# Editing a minibinder against a Sphingobacterium DUF4286 protein

Our target was a DUF4286 domain-containing protein from an unclassified Sphingobacterium. Its site comprised a strand edge near the end of the chain, the adjoining sheet face and nearby loops.

Here is the target: MPITNHVQPYFYKNILILLHFNINNIYFNKAIKVYIFVFMYLYNISIISEESVHQEIVSWIKENLLTNTSFNPHFLEMLHSPHEGITYCLQIQVPSEEDIARFQQDHLIHLQNVILSKYKDKAFIFDSTMKYL

And here is the starting 71-residue binder: MKKKIEASNVDEKFFKLFKSHVDFMIKLYLGSSDLDAEAEFRFNYGGGPTLIAKARFRNGKLEIDYYYEEN

Structure prediction before any mutation:
């Protein structure tokens, strides 16, 4: 990296720093605004599980849902749940209700089928859609 | 078709569980109390109707309406 050695690696650093400083840059500001509009919806699946089966359900979600999705969901435990047992959440942020419907068809249905077939009366699923106005 | 919930329409135990969950989720997200928001919560406990709650946060006011939808 002769002439480019100082420019190219230093240039990549400056571009990254420039993106952080140039929030007002018109192209970067457009990307931020699009990103904000893209996350107009929060979709949440809550799973309330008896202690006897909670580890099996977590394992199923990690192995079958988290590894097979393009939605980049967050998988969380609800620490101060009012419900007995253990409550977990799967959350996605998406731009449209069509994305939520696709997530439901691709992933929620399979999770519901597992709960109803293997964990009937030991786990319950709630879902919620939230929109910022 | 959504119908308003009445005491004879839904299982009382599951409706109480649903309301408890809705209340908790609303409190969890009230950390953004300066933001207007709209939420829909759903629960189907198997063998019964789907319970639905529609919540609206506007100007610091919370309104929640409860419905059910037959399978």
């Amino acid at each position: 990296m002769p002439i480019t050695n100082h420019v190219q690696p230093y240039f990549y650093k400056n571009i990254l720093i420039l993106l952080h400083f140039n929030i007002n840059n018109i192209y970067f500001n457009k990307a931020i605004k699009v990103y904000i509009f893209v996350f107009m919806y929060l979709y949440n699946i809550s799973i309330i599980s008896e202690e006897s089966v909670h580890q099996e359900i977590v394992s199923w979600i990690k192995e079958n849902l988290l590894t097979n999705t393009s939605f980049n969901p967050h998988f969380l435990e609800m620490l101060h749940s009012p419900h007995e047992g253990i409550t977990y959440c799967l959350q996605i942020q998406v731009p449209s209700e069509e994305d939520i419907a696709r997530f439901q068809q691709d992933h929620l249905i399979h999770l519901q089928n597992v709960i109803l077939s293997k964990y009937k009366d030991k786990a319950f699923i709630f879902d919620s859609t939230m929109k910022y106005l | 078709m959504k119908k308003k919930i009445e005491a004879s329409n839904v299982d009382e135990k599951f409706f109480k569980l649903f309301k408890s969950h809705v209340d908790f989720m609303i409190k969890l997200y009230l950390g953004s109390s300066d933001l207007d928001a709209e939420a829909e919560f759903r629960f189907n406990y198997g063998g019964g109707p789907t319970l639905i709650a529609k919540a609206r946060f506007r100007n610091g006011k919370l309104e929640i309406d409860y419905y059910y939808e037959e399978n």

The binder paired its first strand with that edge and laid its first helix across the sheet. Every structure and effect on binding you will meet was computed, not measured.

Each candidate was made from the best design so far, the working design. Residues are the binder's unless I assign them to the target.

## 1. p.Phe18Lys + p.Phe41Tyr

With p.Phe18Lys + p.Phe41Tyr, predicted binding was greatly diminished. Helix residue Phe18 had rested on target Phe126, and strand residue Phe41 on target Ser128. No reliable complex emerged afterward. Burying lysine's charge may have been costly, but this candidate alone could not separate the edits.

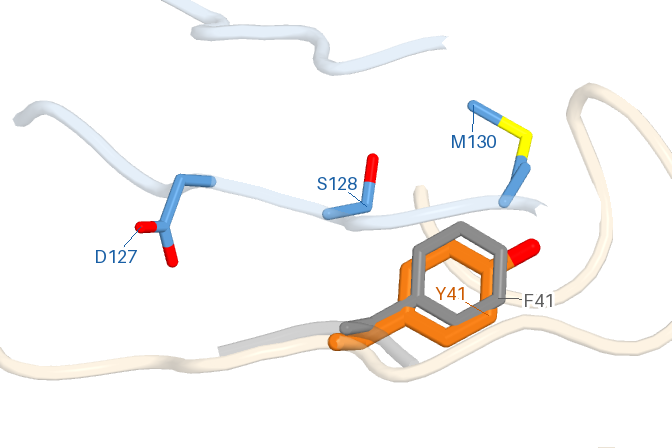
Here is p.Phe41Tyr near target Asp127, Ser128 and Met130, with the old side chain gray, the new one orange and target residues blue. These views use one predicted model apiece and draw its polar contacts as dashes; some don't hold up in repeat predictions, and the text doesn't count them.

## 2. p.Ser20Thr + p.Phe41Tyr

After p.Ser20Thr + p.Phe41Tyr, modelled binding held steady, and neither edit was kept. Thr20 sat more snugly against target Pro82 and His83, while Tyr41 still met target Ser128. Since tyrosine was tolerated here, Lys18 probably caused the previous loss.

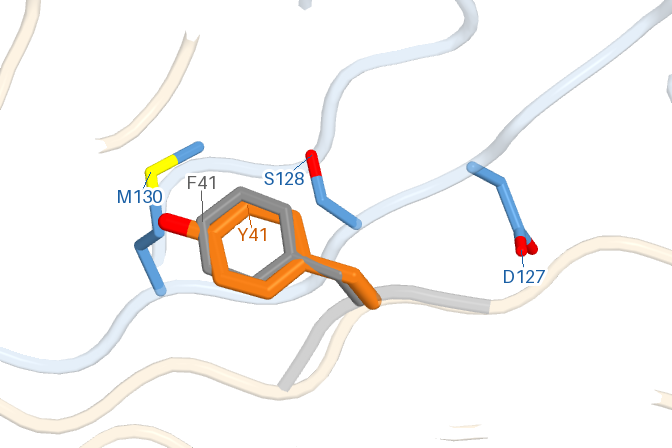
We see p.Phe41Tyr beside target Asp127, Ser128 and Met130.

## 3. p.Met25Leu

Predicted binding after p.Met25Leu was worse than the working design's. This helix position traded contact with target Asn44 for target Met78. Both side chains are hydrophobic, so branched leucine perhaps lacked methionine's reach and flexibility.

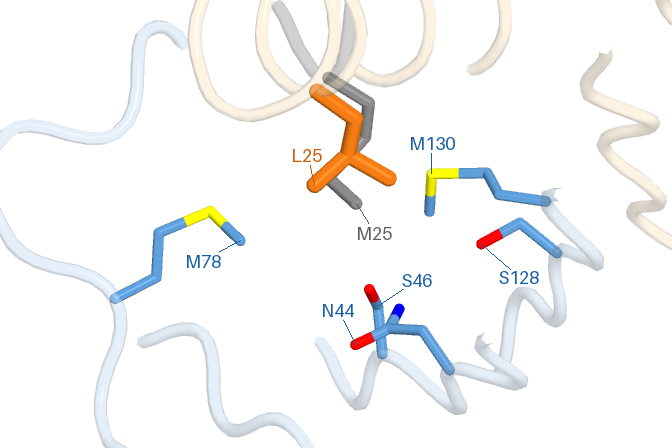
This is p.Met25Leu among target Asn44, Ser46 and Met78.

## 4. p.Phe14Tyr + p.Glu38Leu

The calculation placed p.Phe14Tyr + p.Glu38Leu above the working design, and both edits were carried forward. On the helix, Tyr14 stayed against target Phe124 and added a hydrogen bond to target Asp121, as its hydroxyl allows. Leu38 kept the strand's contacts with target Lys131 and Leu133.

Backbone hydrogen bonds also appeared from loop residue Asn44 to target Gln112, and from Tyr45 and Gly46 to target Lys120. The new bonds plausibly helped, though neither edit was tested alone.

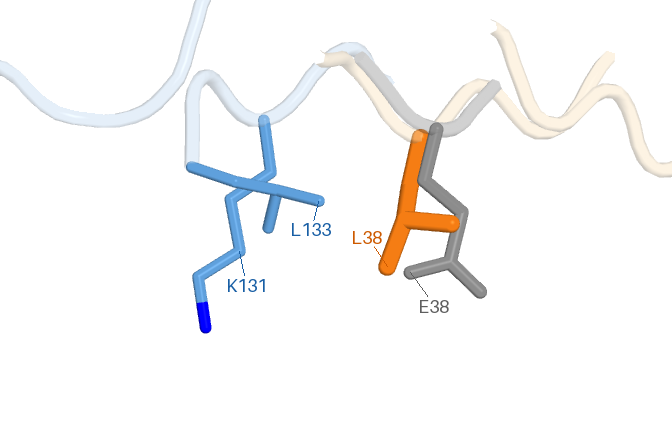
Here p.Glu38Leu appears with target Lys131 and Leu133.

## 5. p.Ser32Lys + p.Ala37Val

For p.Ser32Lys + p.Ala37Val, the computed verdict was an equivalent binder, so we move on without them. Loop position 32 never settled against the target, and strand position 37 still only grazed target Lys131 and Leu133. Elsewhere, Leu28 gained target Met78 while Phe24 lost target His80.

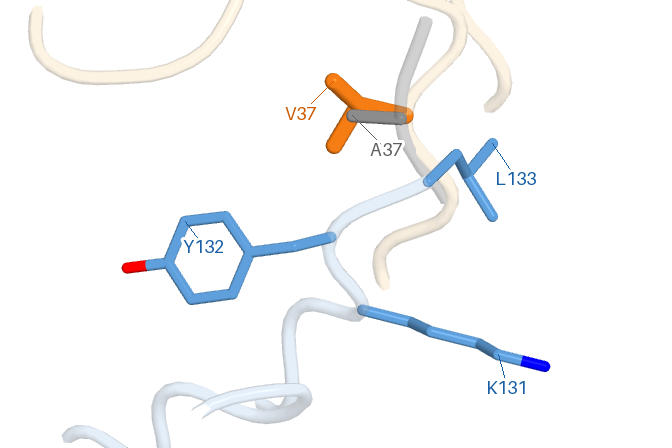
This view shows p.Ala37Val near target Lys131, Tyr132 and Leu133.

## 6. p.Phe43Lys + p.Asn44Ala

Placed in the working design, p.Phe43Lys + p.Asn44Ala shifted predicted binding sharply downward. Phe43 had nestled against target Phe124 and Phe126, and Asn44 had made a backbone hydrogen bond to target Gln112. Now the binder could not be placed with confidence. I suspect a charge suited that aromatic patch poorly, although Ala44 may have contributed.

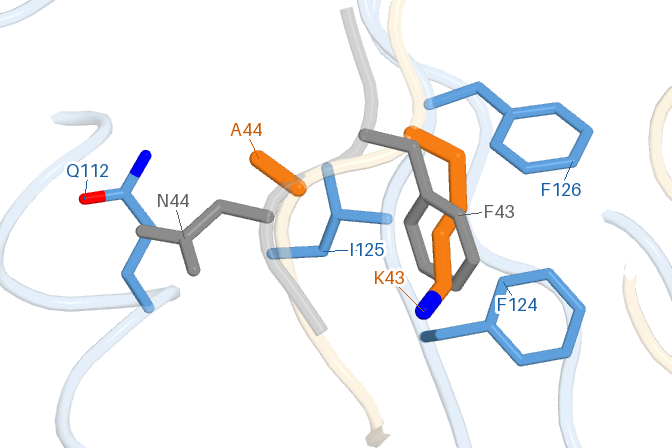
We see p.Phe43Lys + p.Asn44Ala with target Gln112, Phe124 and Phe126.

## 7. p.Leu35Arg

With p.Leu35Arg, predicted binding was enhanced, and the edit was kept. In this loop, leucine had leaned on target Tyr12 and Tyr132. Arginine hydrogen-bonded to the backbone of target Leu133, suggesting that a long hydrogen-bond donor suited the end of the target chain. The gain came despite Phe24 losing contact with target His80.

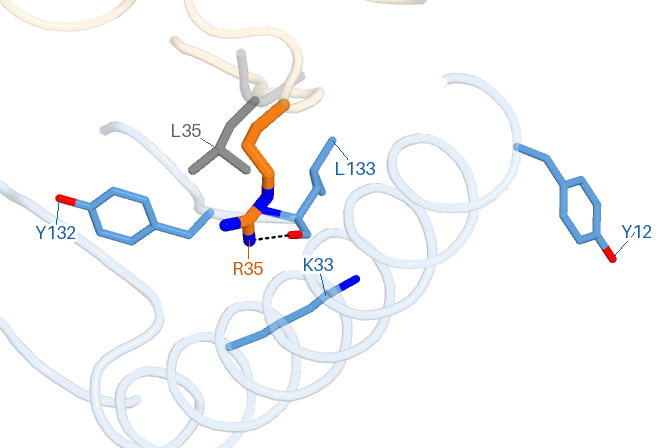
Here is p.Leu35Arg near target Tyr12, Tyr132 and Leu133.

## 8. p.Leu30Ile + p.Arg58Ile

After p.Leu30Ile + p.Arg58Ile, modelled binding improved, and both joined the working design. Neither old residue had made lasting target contact. Now Ile30 on the helix reached target Met130, and Ile58 on the second strand brushed target Leu133. Tyr29 also gained contact with target Met78 and a backbone hydrogen bond to target Tyr132. The helix may have seated better, but I cannot divide the credit.

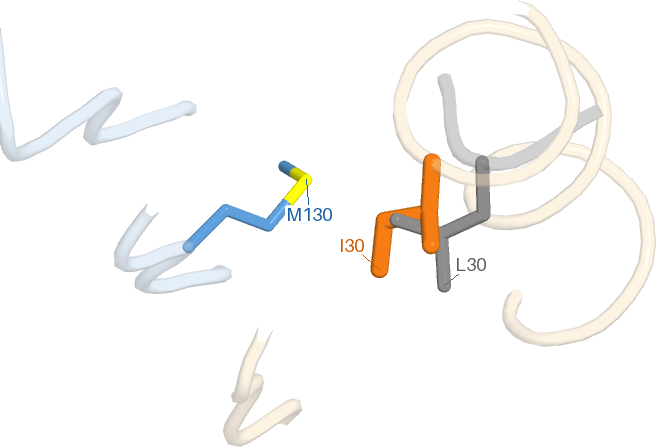
This is p.Leu30Ile beside target Met130.

## 9. p.Ala7Pro

Expected binding after p.Ala7Pro was on par with the working design's. Neither residue engaged the target, and this loop apparently tolerated proline's rigidity. Ala7 stayed.

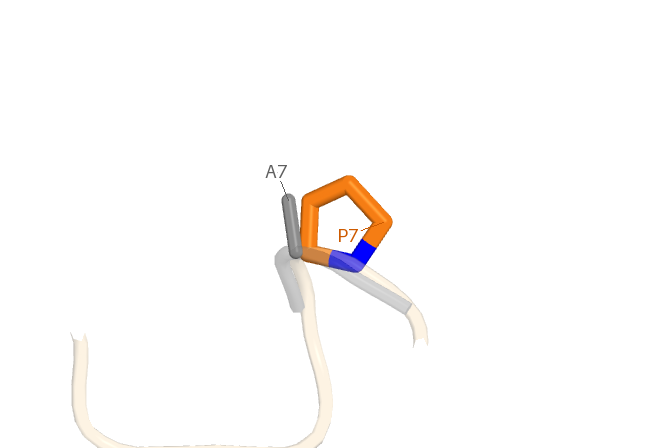
For p.Ala7Pro, the old binder is overlaid on the new pose, with no target residue near enough to draw.

## 10. p.Leu17Arg + p.Leu38Met

The calculation put p.Leu17Arg + p.Leu38Met far below the working design. Arg17 still lay against target Phe124 and Phe126, while Met38 kept its strand pairing and added target Leu133. However, Phe24, Ile30 and Arg35 each lost an interaction. A charge on the aromatic patch seemed the likelier cause, though it was not isolated.

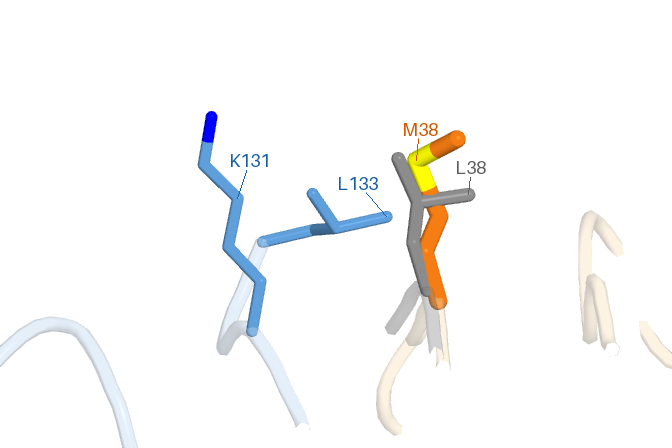
We see p.Leu38Met with target Lys131 and Leu133.

## 11. p.Lys16Glu

For p.Lys16Glu, the predicted verdict was an equivalent binder, and the edit was left behind. This helix position had no stable target contact either way, which probably explains why reversing its charge mattered so little.

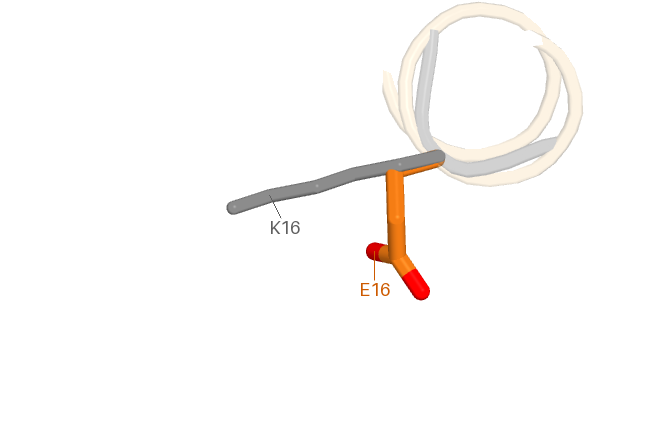
Here is p.Lys16Glu, with no target residue close enough to show.

## 12. p.Met25Phe + p.Glu40Tyr

Introducing p.Met25Phe + p.Glu40Tyr shifted computed binding unfavorably. Phe25 kept target Asn44 but exchanged target Met78 for target Met130. Tyr40 preserved the backbone pairing with target Thr129, while Tyr45 and Gly46 lost their bonds to target Lys120. Like the leucine result, this hinted that methionine fitted position 25 better, although Tyr40 may share the blame.

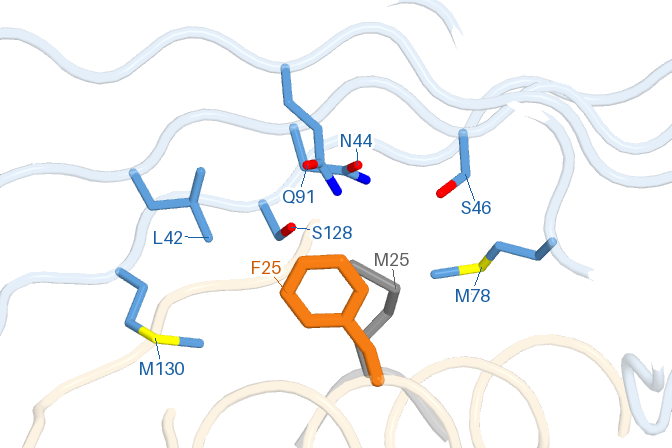
This view shows p.Met25Phe among target Asn44, Met78 and Met130.

## 13. p.Phe24Asp + p.Ile30Leu

With p.Phe24Asp + p.Ile30Leu, predicted binding was diminished. Phe24 had spread from the helix across target Met78, His80, Ser81 and Pro82. Aspartate instead hydrogen-bonded to target His83, which lost its bond to His21. Restoring Leu30 gave up target Met130, and Tyr29's earlier gains disappeared. Lost packing at either position could have mattered.

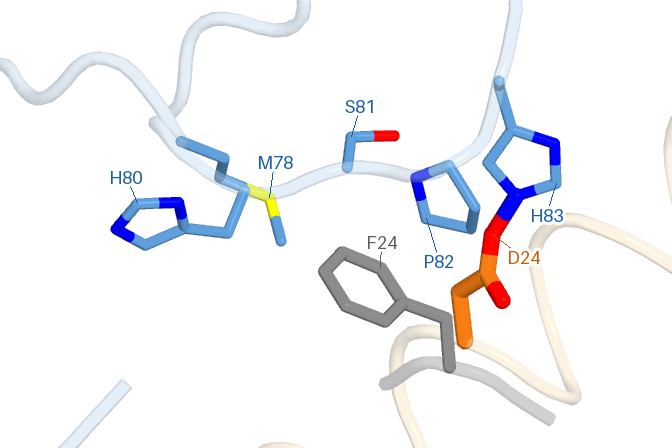
Here p.Phe24Asp faces target Met78, His80, Ser81, Pro82 and His83.

## 14. p.Phe18Tyr

After p.Phe18Tyr, modelled binding deteriorated severely. The ring still met target Phe126, but Arg42 lost its packing and salt bridge with target Asp127, and Tyr45 its bond to target Lys120. Notice that only a hydroxyl was added. It may have been hard to bury, though the local contact does not explain so large a loss.

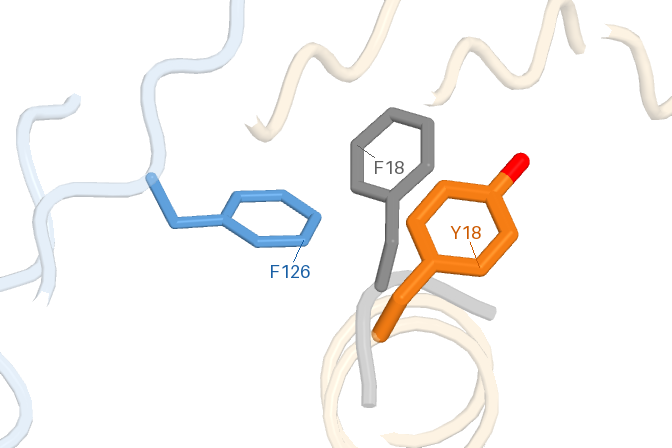
This is p.Phe18Tyr beside target Phe126.

## 15. p.Phe41His + p.Tyr45Phe

Predicted binding after p.Phe41His + p.Tyr45Phe was worse than the working design's. His41 added a hydrogen bond to target Ser128, but Phe45 let go of target Lys120, and Tyr14 lost its bond to target Asp121 as helix contacts rearranged. Those losses perhaps outweighed the gain, and either edit could have been responsible.

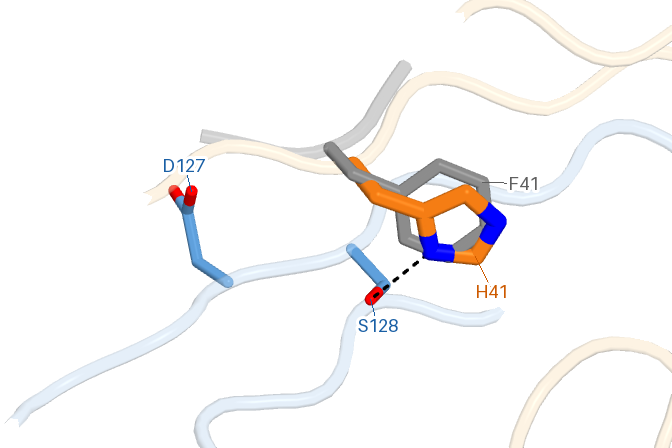
We see p.Phe41His near target Asp127 and Ser128.

## 16. p.Phe24Met + p.Asn44Val

The calculation placed p.Phe24Met + p.Asn44Val level with the working design, which stayed unchanged. Met24 covered much the same target surface, and Val44 settled against target Gln112, although hydrogen bonds to target His83 and Lys120 were lost. Position 24 apparently needed hydrophobic bulk more than a ring.

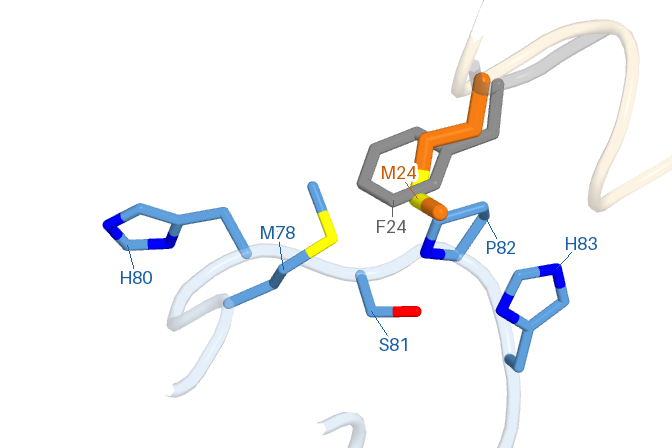
Here is p.Phe24Met with target Met78, Ser81, Pro82 and His83.

## 17. p.Phe41Glu

For p.Phe41Glu, the computed verdict was an impaired binder. Glutamate gained a hydrogen bond to target Ser128, yet Ile30 and Ala39 lost target Met130, and Tyr29 lost target Met78. With tyrosine tolerated and histidine part of a losing pair, I infer that a large aromatic ring here supported the surrounding packing.

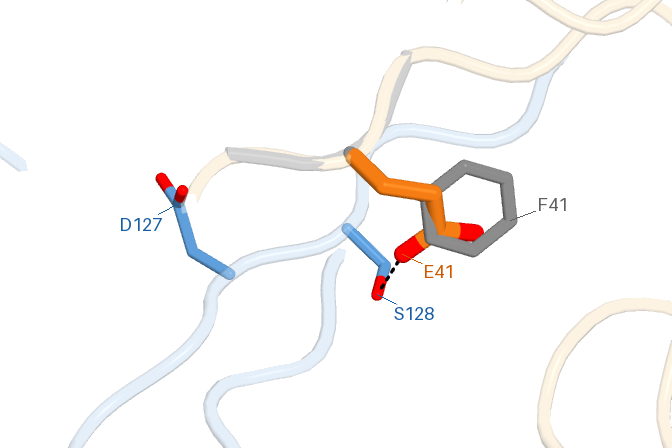
This view shows p.Phe41Glu beside target Asp127 and Ser128.

## What this target wants

The best design was candidate 8, carrying p.Phe14Tyr + p.Leu30Ile + p.Leu35Arg + p.Glu38Leu + p.Arg58Ile. It was predicted to bind far better than the start, with a confidently modelled interface.

Here is its sequence: MKKKIEASNVDEKYFKLFKSHVDFMIKLYIGSSDRDALAEFRFNYGGGPTLIAKARFINGKLEIDYYYEEN

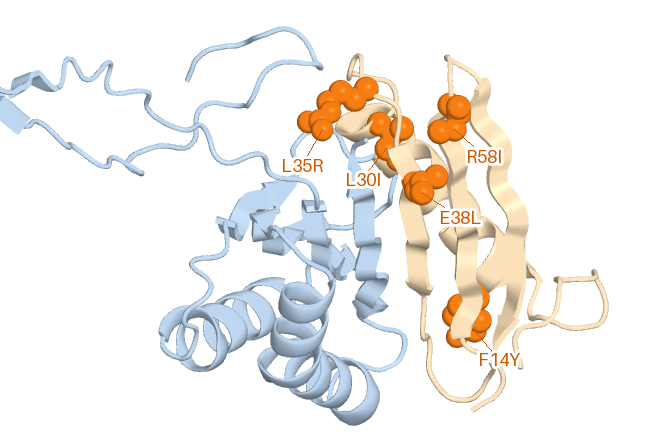
The whole final complex shows the target in pale blue and the binder in pale orange, with side chains changed from the start as orange spheres.

So what should you take away? The predictions favored backbone pairing from binder positions 36, 38, 40 and 42 to the target's edge, with Leu17, Phe18 and Phe43 covering the patch at target Phe124 and Phe126. Along the helix, His21 and Tyr29 supplied hydrogen bonds, though neither was varied. The preferred packing used a bulky hydrophobic residue at 24, flexible methionine at 25, isoleucine at 30 and a large aromatic at 41, with the donors Tyr14 and Arg35 at the margins. Remember that Tyr14 and Ile30 each arrived with a partner edit.

The predictions argued against charge on the aromatic patch, even a hydroxyl at position 18, and trading hydrophobic packing for a lone hydrogen bond at 24 or 41.